# Editing a minibinder against a Nocardia FHA domain-containing protein

The starting design was a 71-residue minibinder that laid its beta sheet against an FHA domain-containing protein from Nocardia. All the structures and binding effects described here were computed, and none was measured.

Target sequence: MKVRFIGGESGGDGSPRLYASDRDTLVVQGWKTSSADQIEIPHRLLAFAEPGTCLHGLRDTGHGTFLLDGDPLTDPEALEIMQIPDHEAAVEISIGVEVRPDAVATGG

Starting binder: QLPLDEEFIRNSDNTIEIKSKKTGIIQRYSVDVDENGEYIIILIEGSKAHQVTDEEEKEKVKEAFLEIVLQ

Predicted complex (target, then binder):
């Protein structure tokens, strides 16, 4: 699976990041939790997604982060590209897009 | 000034909640600033969330956040 970096904050000690896959999914890198199916990401990471992107499977921690549920990233090619630190992990999720009626009418 | 028909709550994690006094509906927003000084506003709706891009909505949330922070 090939992945392309979309964005992420580089001003901190962590590196939560968004990647686009070659299968129309989002690959999200964040901090490890006790579950392989779940990572922790800062709220602000969503700002790097394309406008209109809505992420699902989130739980607000109340500490400026979300817990994000997804499929654990195990693909060797993607992991080689991403070089994820030991304290971080990644999940693959489907991209949720909300279509507004006005946007559909104007085409786009 | 903040609208009289709305109530604003700041949480410890720089989120704010805007409650309509008419309907009781609560909207939760995460407010942050990027490295260029631009506001990042995320609407949080239970298990889903997205970035607010509508400029009127962004301005309302920014004004509410700044007013509450000065308290």

Binder S47 and A49 made backbone hydrogen bonds with target L55, G57 and L58, while binder I40, I42 and I44 covered target R44, L46, A47 and F66. Binder S30 hydrogen-bonded to target H43, and binder R28, D32 and K48 formed salt bridges with target D60, R44 and E98, respectively. Each step edited the working design, meaning the best binder so far.

Step 1. I40Q+S47P+A49Q was predicted to destabilize the complex severely. No reliable pose emerged, so any explanation is an inference. Proline lacks an amide hydrogen and restricts the backbone, which could have disturbed the loop's pairing with target G57 and L58. The glutamines also put polar groups where nonpolar side chains had met target A47 and F66.

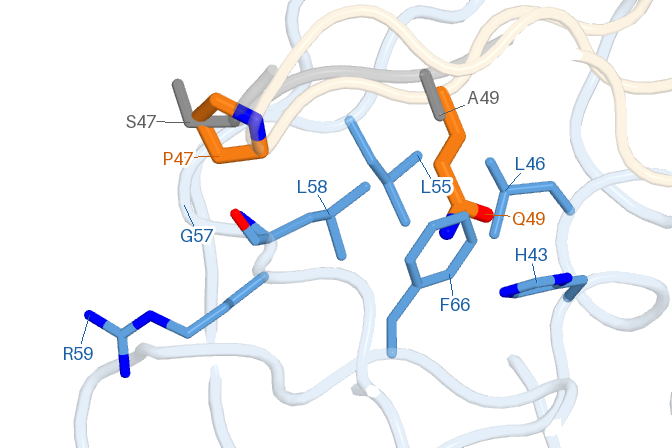
A49Q and S47P overlaid on the earlier pose near target L55, G57, L58 and F66, with old side chains gray, new ones orange and target residues blue. Here and below, any dashes link polar atoms that lie close in one sampled model; the text follows the consensus of the predictions, so the two can differ.

Step 2. With D13E+D32E+I42L, predicted affinity fell. Binder E32 kept the salt bridge to target R44, and L42 reached target H43 and F66 as well as L46, but E13 gave up the loop's contact with target G62 and H63. That loss may have outweighed the wider packing.

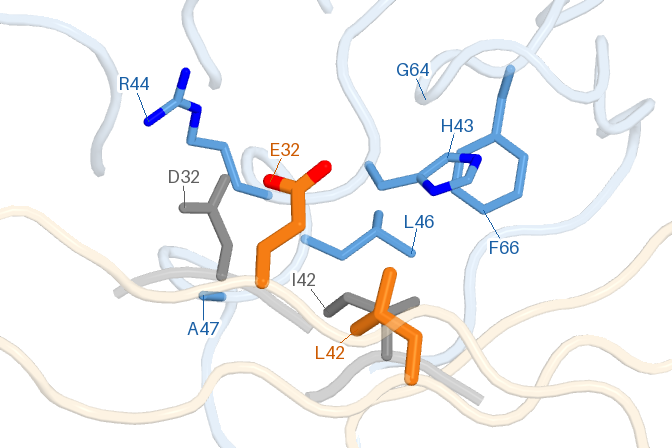
I42L and D32E beside target H43, R44, L46 and F66.

Step 3. Computed binding went down sharply with I42V+K48N+A49L, and the binder could not be placed with confidence. Leucine may have crowded the spot where binder A49 had paired with target L55 and touched F66. The shorter side chains could also have weakened contacts with target L46 and E98.

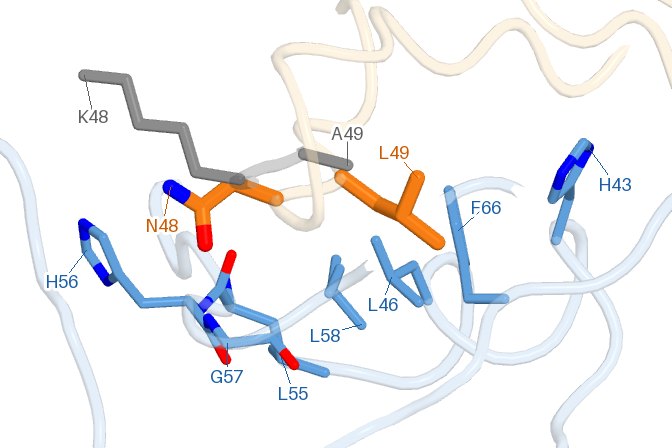
A49L and K48N overlaid on the earlier pose near target L55, H56 and F66.

Step 4. R10L+K48R+E56K was expected to enhance affinity, and it became the working design. On strand 5, R48 still lay against target C54 and H56 but lacked lysine's salt bridge to target E98, which binder H50 now touched in a shifted pose. Positions 10 and 56 had no lasting target contact before or after, so no single edit could be credited.

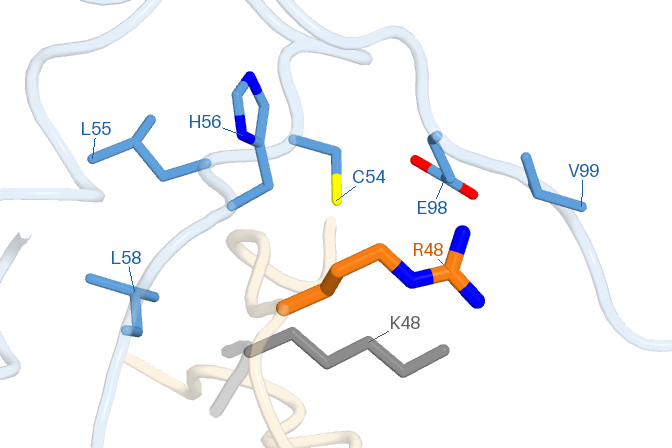
K48R with target C54, H56 and E98.

Step 5. E6Y+V33I+Q51K left predicted affinity essentially unchanged and was not kept. Binder Q51 already hydrogen-bonded to the backbone of target A47, and lysine added a bond to that of target A49, without evident net benefit. Position 6 stayed off the interface, and position 33 still only grazed target R44.

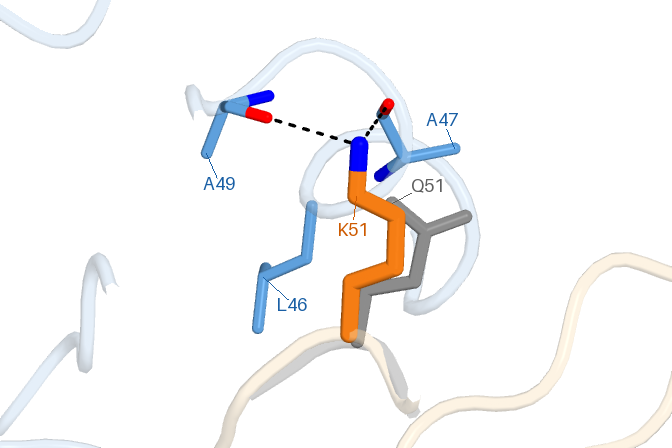
Q51K beside target L46, A47 and A49.

Step 6. D13Q+I40L+T53G was predicted to diminish binding greatly. Like isoleucine, L40 rested on target R44 and A47, and position 53 still just brushed target P51. Although contacts appeared elsewhere, Q13 lost target G62 and H63, which again suggested that aspartate suited this binder loop.

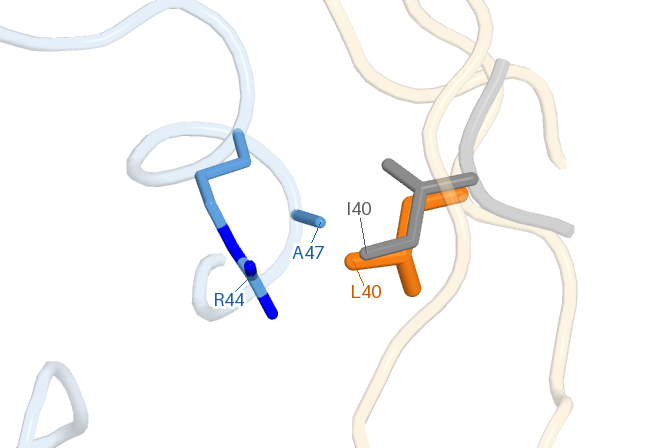
I40L with target R44 and A47.

Step 7. Predicted affinity fell steeply with D32A+R48L+K60R. Alanine removed strand 3's salt bridge to target R44, plausibly the main cost. L48 still met target C54 and H56, and position 60 remained clear of the target, but binder I40 and H50 lost touch with target R44 and E98, respectively.

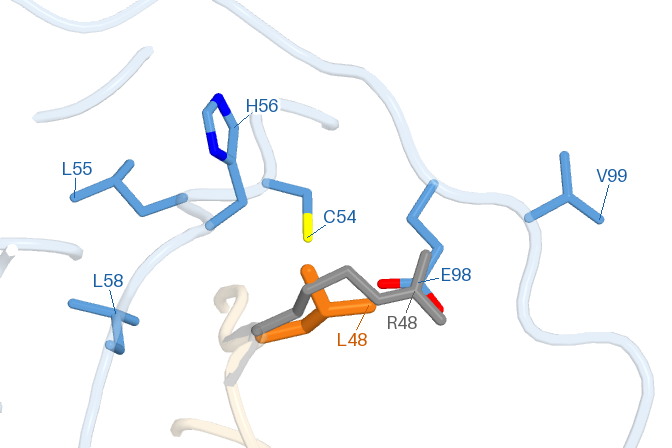
R48L near target C54, H56 and E98.

Step 8. Y29V+I40T+R48M was expected to reduce affinity. M48 preserved the packing against target C54 and H56, the smaller, more polar T40 reached target A47 but no longer R44, and position 29 stayed out of contact. The pose moved and binder A49 came away from target F66, a loss that new hydrogen bonds from binder Q51 apparently did not repay.

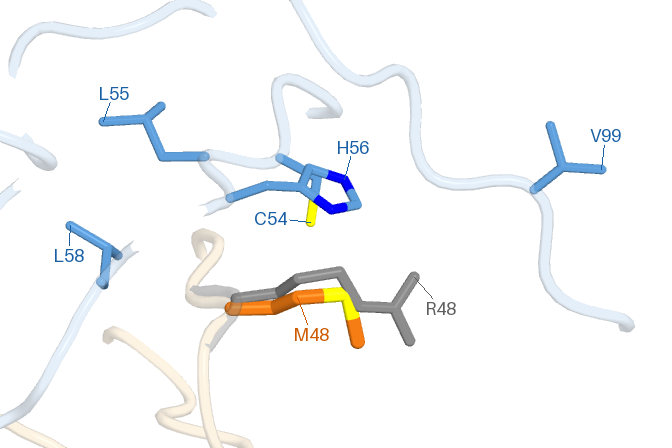
R48M alongside target C54, L55 and H56.

Step 9. A49V+D54Y+K60V was predicted to destabilize the complex badly, leaving no trustworthy pose. Of the edited residues, only A49 had been in steady contact with the target. Valine branches close to the backbone, so it probably fitted poorly where the binder paired with target L55, though the companion edits could have contributed.

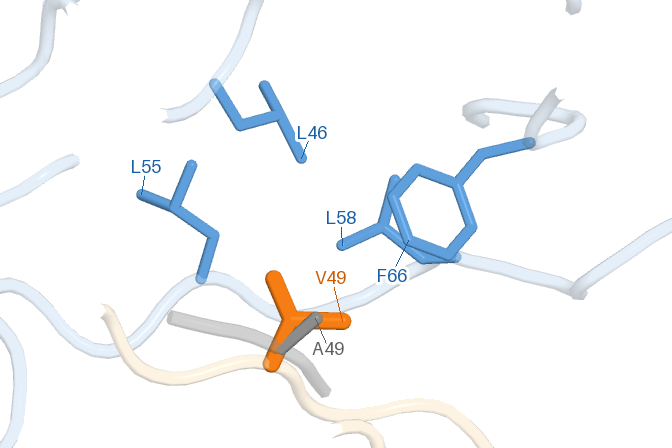
A49V among target L46, L55, L58 and F66.

Step 10. With D13L+R28H+V33F, computed binding went far down. Histidine, shorter than arginine and mostly neutral, lost the salt bridge to target D60, and L13 no longer met target G62 and H63. Position 33 remained marginal despite its new ring. The binder seemed to have let go of this whole stretch of the target.

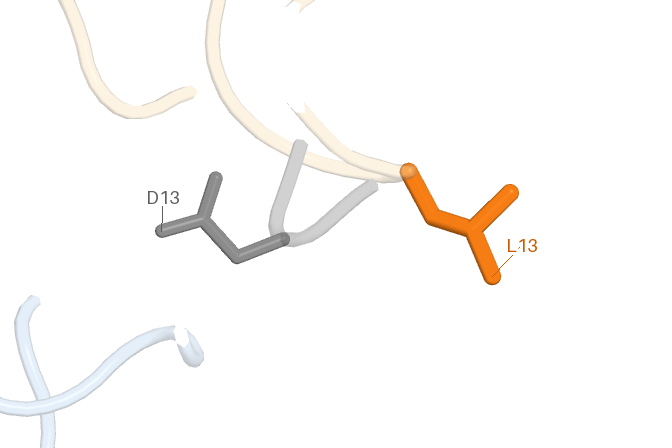
D13L, with the old binder overlaid on the new pose and no target residue near enough to draw.

Step 11. D34Y+I40E+I44M was expected to reduce affinity substantially. In a shifted pose, M44 extended beyond target F66 to H43 and D60, while Y34 lost a glancing contact with target R44. E40 touched target A47 but formed no salt bridge with R44, so it may have left an unpaired charge at a site better suited to hydrocarbon.

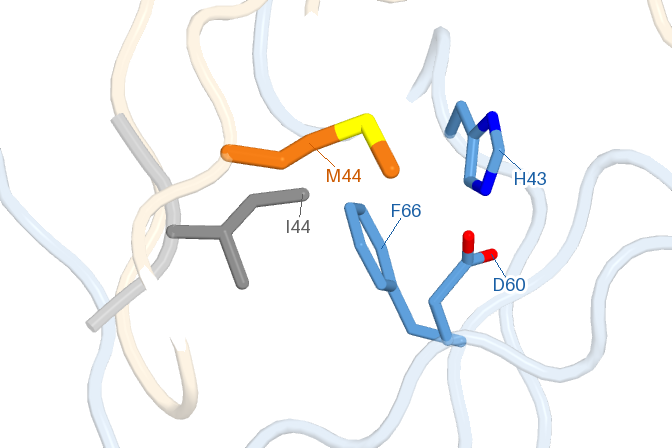
I44M with target H43, D60 and F66.

Step 12. Predicted affinity rose with Q27Y+Q51K+I68L, and these edits were carried forward. Y27 reached target A103, where glutamine had made no stable contact, and K51 kept target A47 while adding P51 and a hydrogen bond to the backbone of target A49. L68 stayed off the interface. The pose shifted, and in it binder E45 paired with target R100 and the binder's helix met target D102 and V104. Since Q51K had brought no net gain in step 5, the benefit probably depended on its new companions.

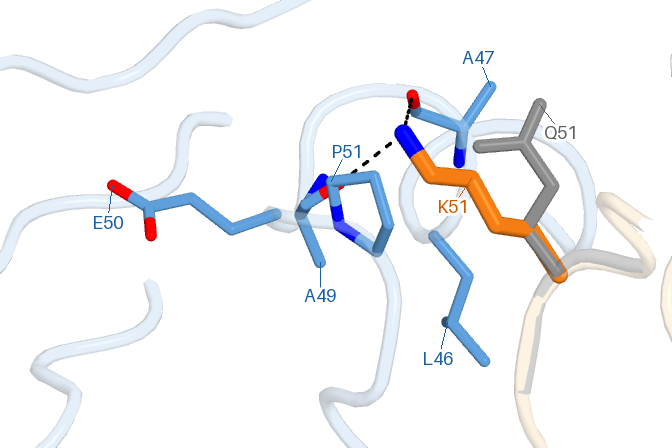
Q51K near target A47, A49 and P51.

Step 13. Computed binding held about level with E6Y+I25K+L43Y, so the working design stood. Previously out of contact, position 25 formed a salt bridge with target D102 and position 6 skimmed the target's tail. Y43 lay against target V99 and P101, whereas leucine had only grazed R100. The contacts did not explain why these additions brought no gain.

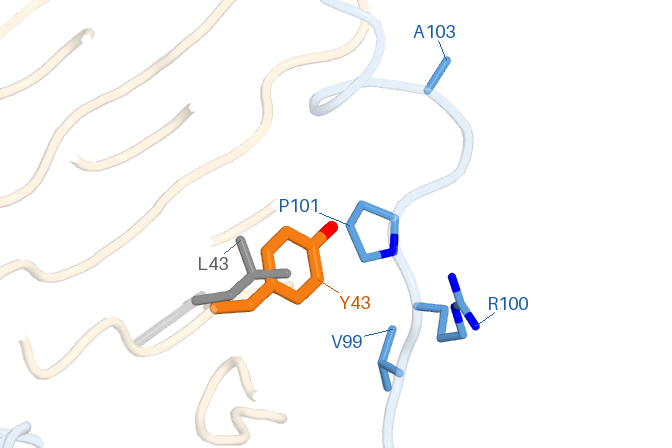
L43Y beside target V99, R100 and P101.

Step 14. D13Q+A49V+K51Y was predicted to diminish binding drastically, and no dependable pose was found. Valine again occupied the apparently tight site by target L55 and F66. However, the aspartate by target H63 and the lysine bonded to the target backbone were also gone, so the cause could not be isolated.

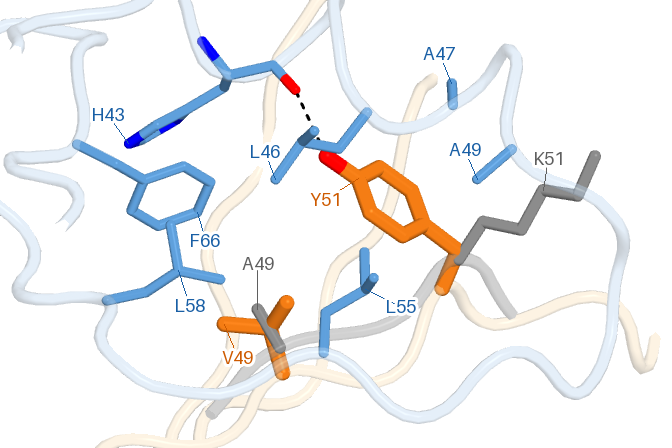
K51Y and A49V with target A47, A49, L55 and F66.

Step 15. After E45A+K51Q+E57D, predicted affinity fell a long way. The pose shifted and none of the new residues held on to the target. Binder E45 had formed a salt bridge with target R100, K51 had bonded to the target backbone, and E57 had rested on target D102 and V104. Together, these contacts probably helped to orient the binder.

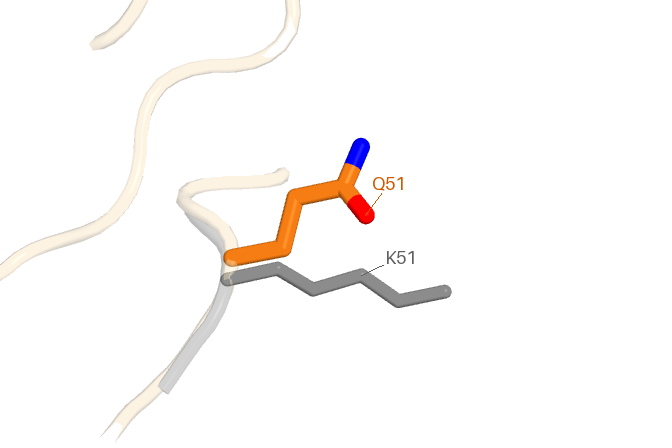
K51Q, with the old binder superimposed on the new pose and no target residue within drawing range.

Step 16. T23S+D32Y+I42Y was predicted to destabilize the complex heavily, with the pose left uncertain. Position 23 had been off the interface, making the tyrosines the likelier cause. Y32 removed the charge that complemented target R44, and Y42 may have been too bulky against target L46.

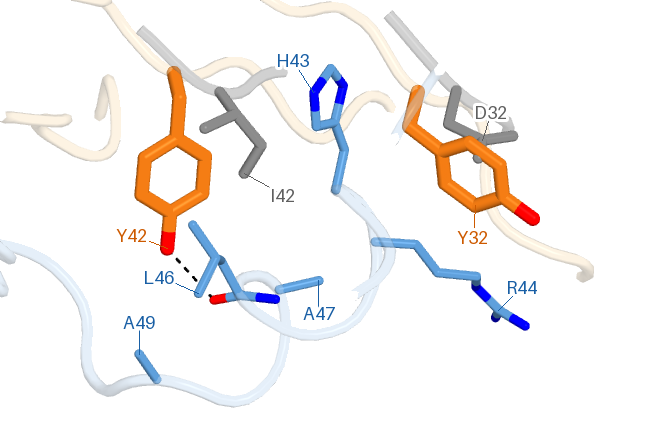
I42Y and D32Y near target H43, R44 and L46.

Step 17. Computed binding went down markedly with D13N+S30E+E45R, and no convincing pose remained. Arginine reversed the charge facing target R100, presumably turning attraction into repulsion. Glutamate may also have been too long to replace serine against target H43, and the loop aspartate was again missing.

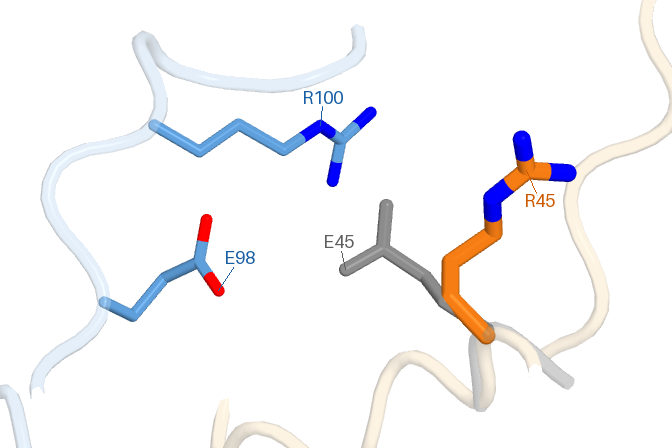
E45R overlaid on the earlier pose with target E98 and R100.

Step 18. I40M+I44T+K56H was expected to reduce affinity severely, and the binder's placement was unresolved. Position 56 had made no steady contact, so strand 4 was the likelier source. Threonine offered target F66 less nonpolar surface, and flexible methionine may have sat less snugly than isoleucine on target A47.

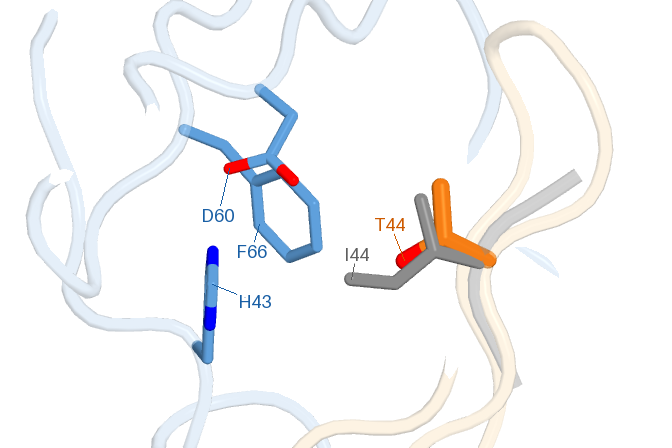
I44T overlaid on the earlier pose with target H43, D60 and F66.

The best design overall came from step 12. It carried R10L+Q27Y+K48R+Q51K+E56K+I68L, its interface was modelled with confidence, and its predicted binding was far better than that of the start.

Final binder: QLPLDEEFILNSDNTIEIKSKKTGIIYRYSVDVDENGEYIIILIEGSRAHKVTDEKEKEKVKEAFLELVLQ

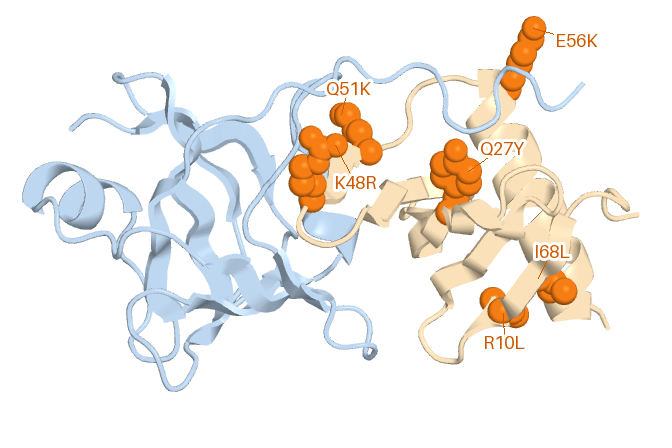
The whole final complex, with the target pale blue, the binder pale orange and side chains that differ from the start as orange spheres.

What did this target want from a binder? The predictions favored backbone pairing from binder S47 and A49 to target L55, G57 and L58, with a very small side chain at 49. Beside that, they favored isoleucines at binder positions 40, 42 and 44, covering target A47, L46 and F66.

Around this core, they favored complementary charges: binder R28 for target D60, D32 for target R44 and E45 for target R100. Small, polar S30 suited target H63's neighbour in the interface, H43, and binder D13 held its place on target G62 and H63 despite the like charge of target D60 nearby. The predicted gains came in combinations that included long, basic side chains at binder 48 and 51, by target H56 and A47, and an aromatic ring at 27, by target A103.

The predictions disfavored variants that enlarged binder position 49, put proline at 47, made 40 or 44 polar, replaced D13, or removed the charges at 28, 32 or 45. Because edits always came in groups, each preference remained an inference, and extra contacts alone did not guarantee higher predicted affinity.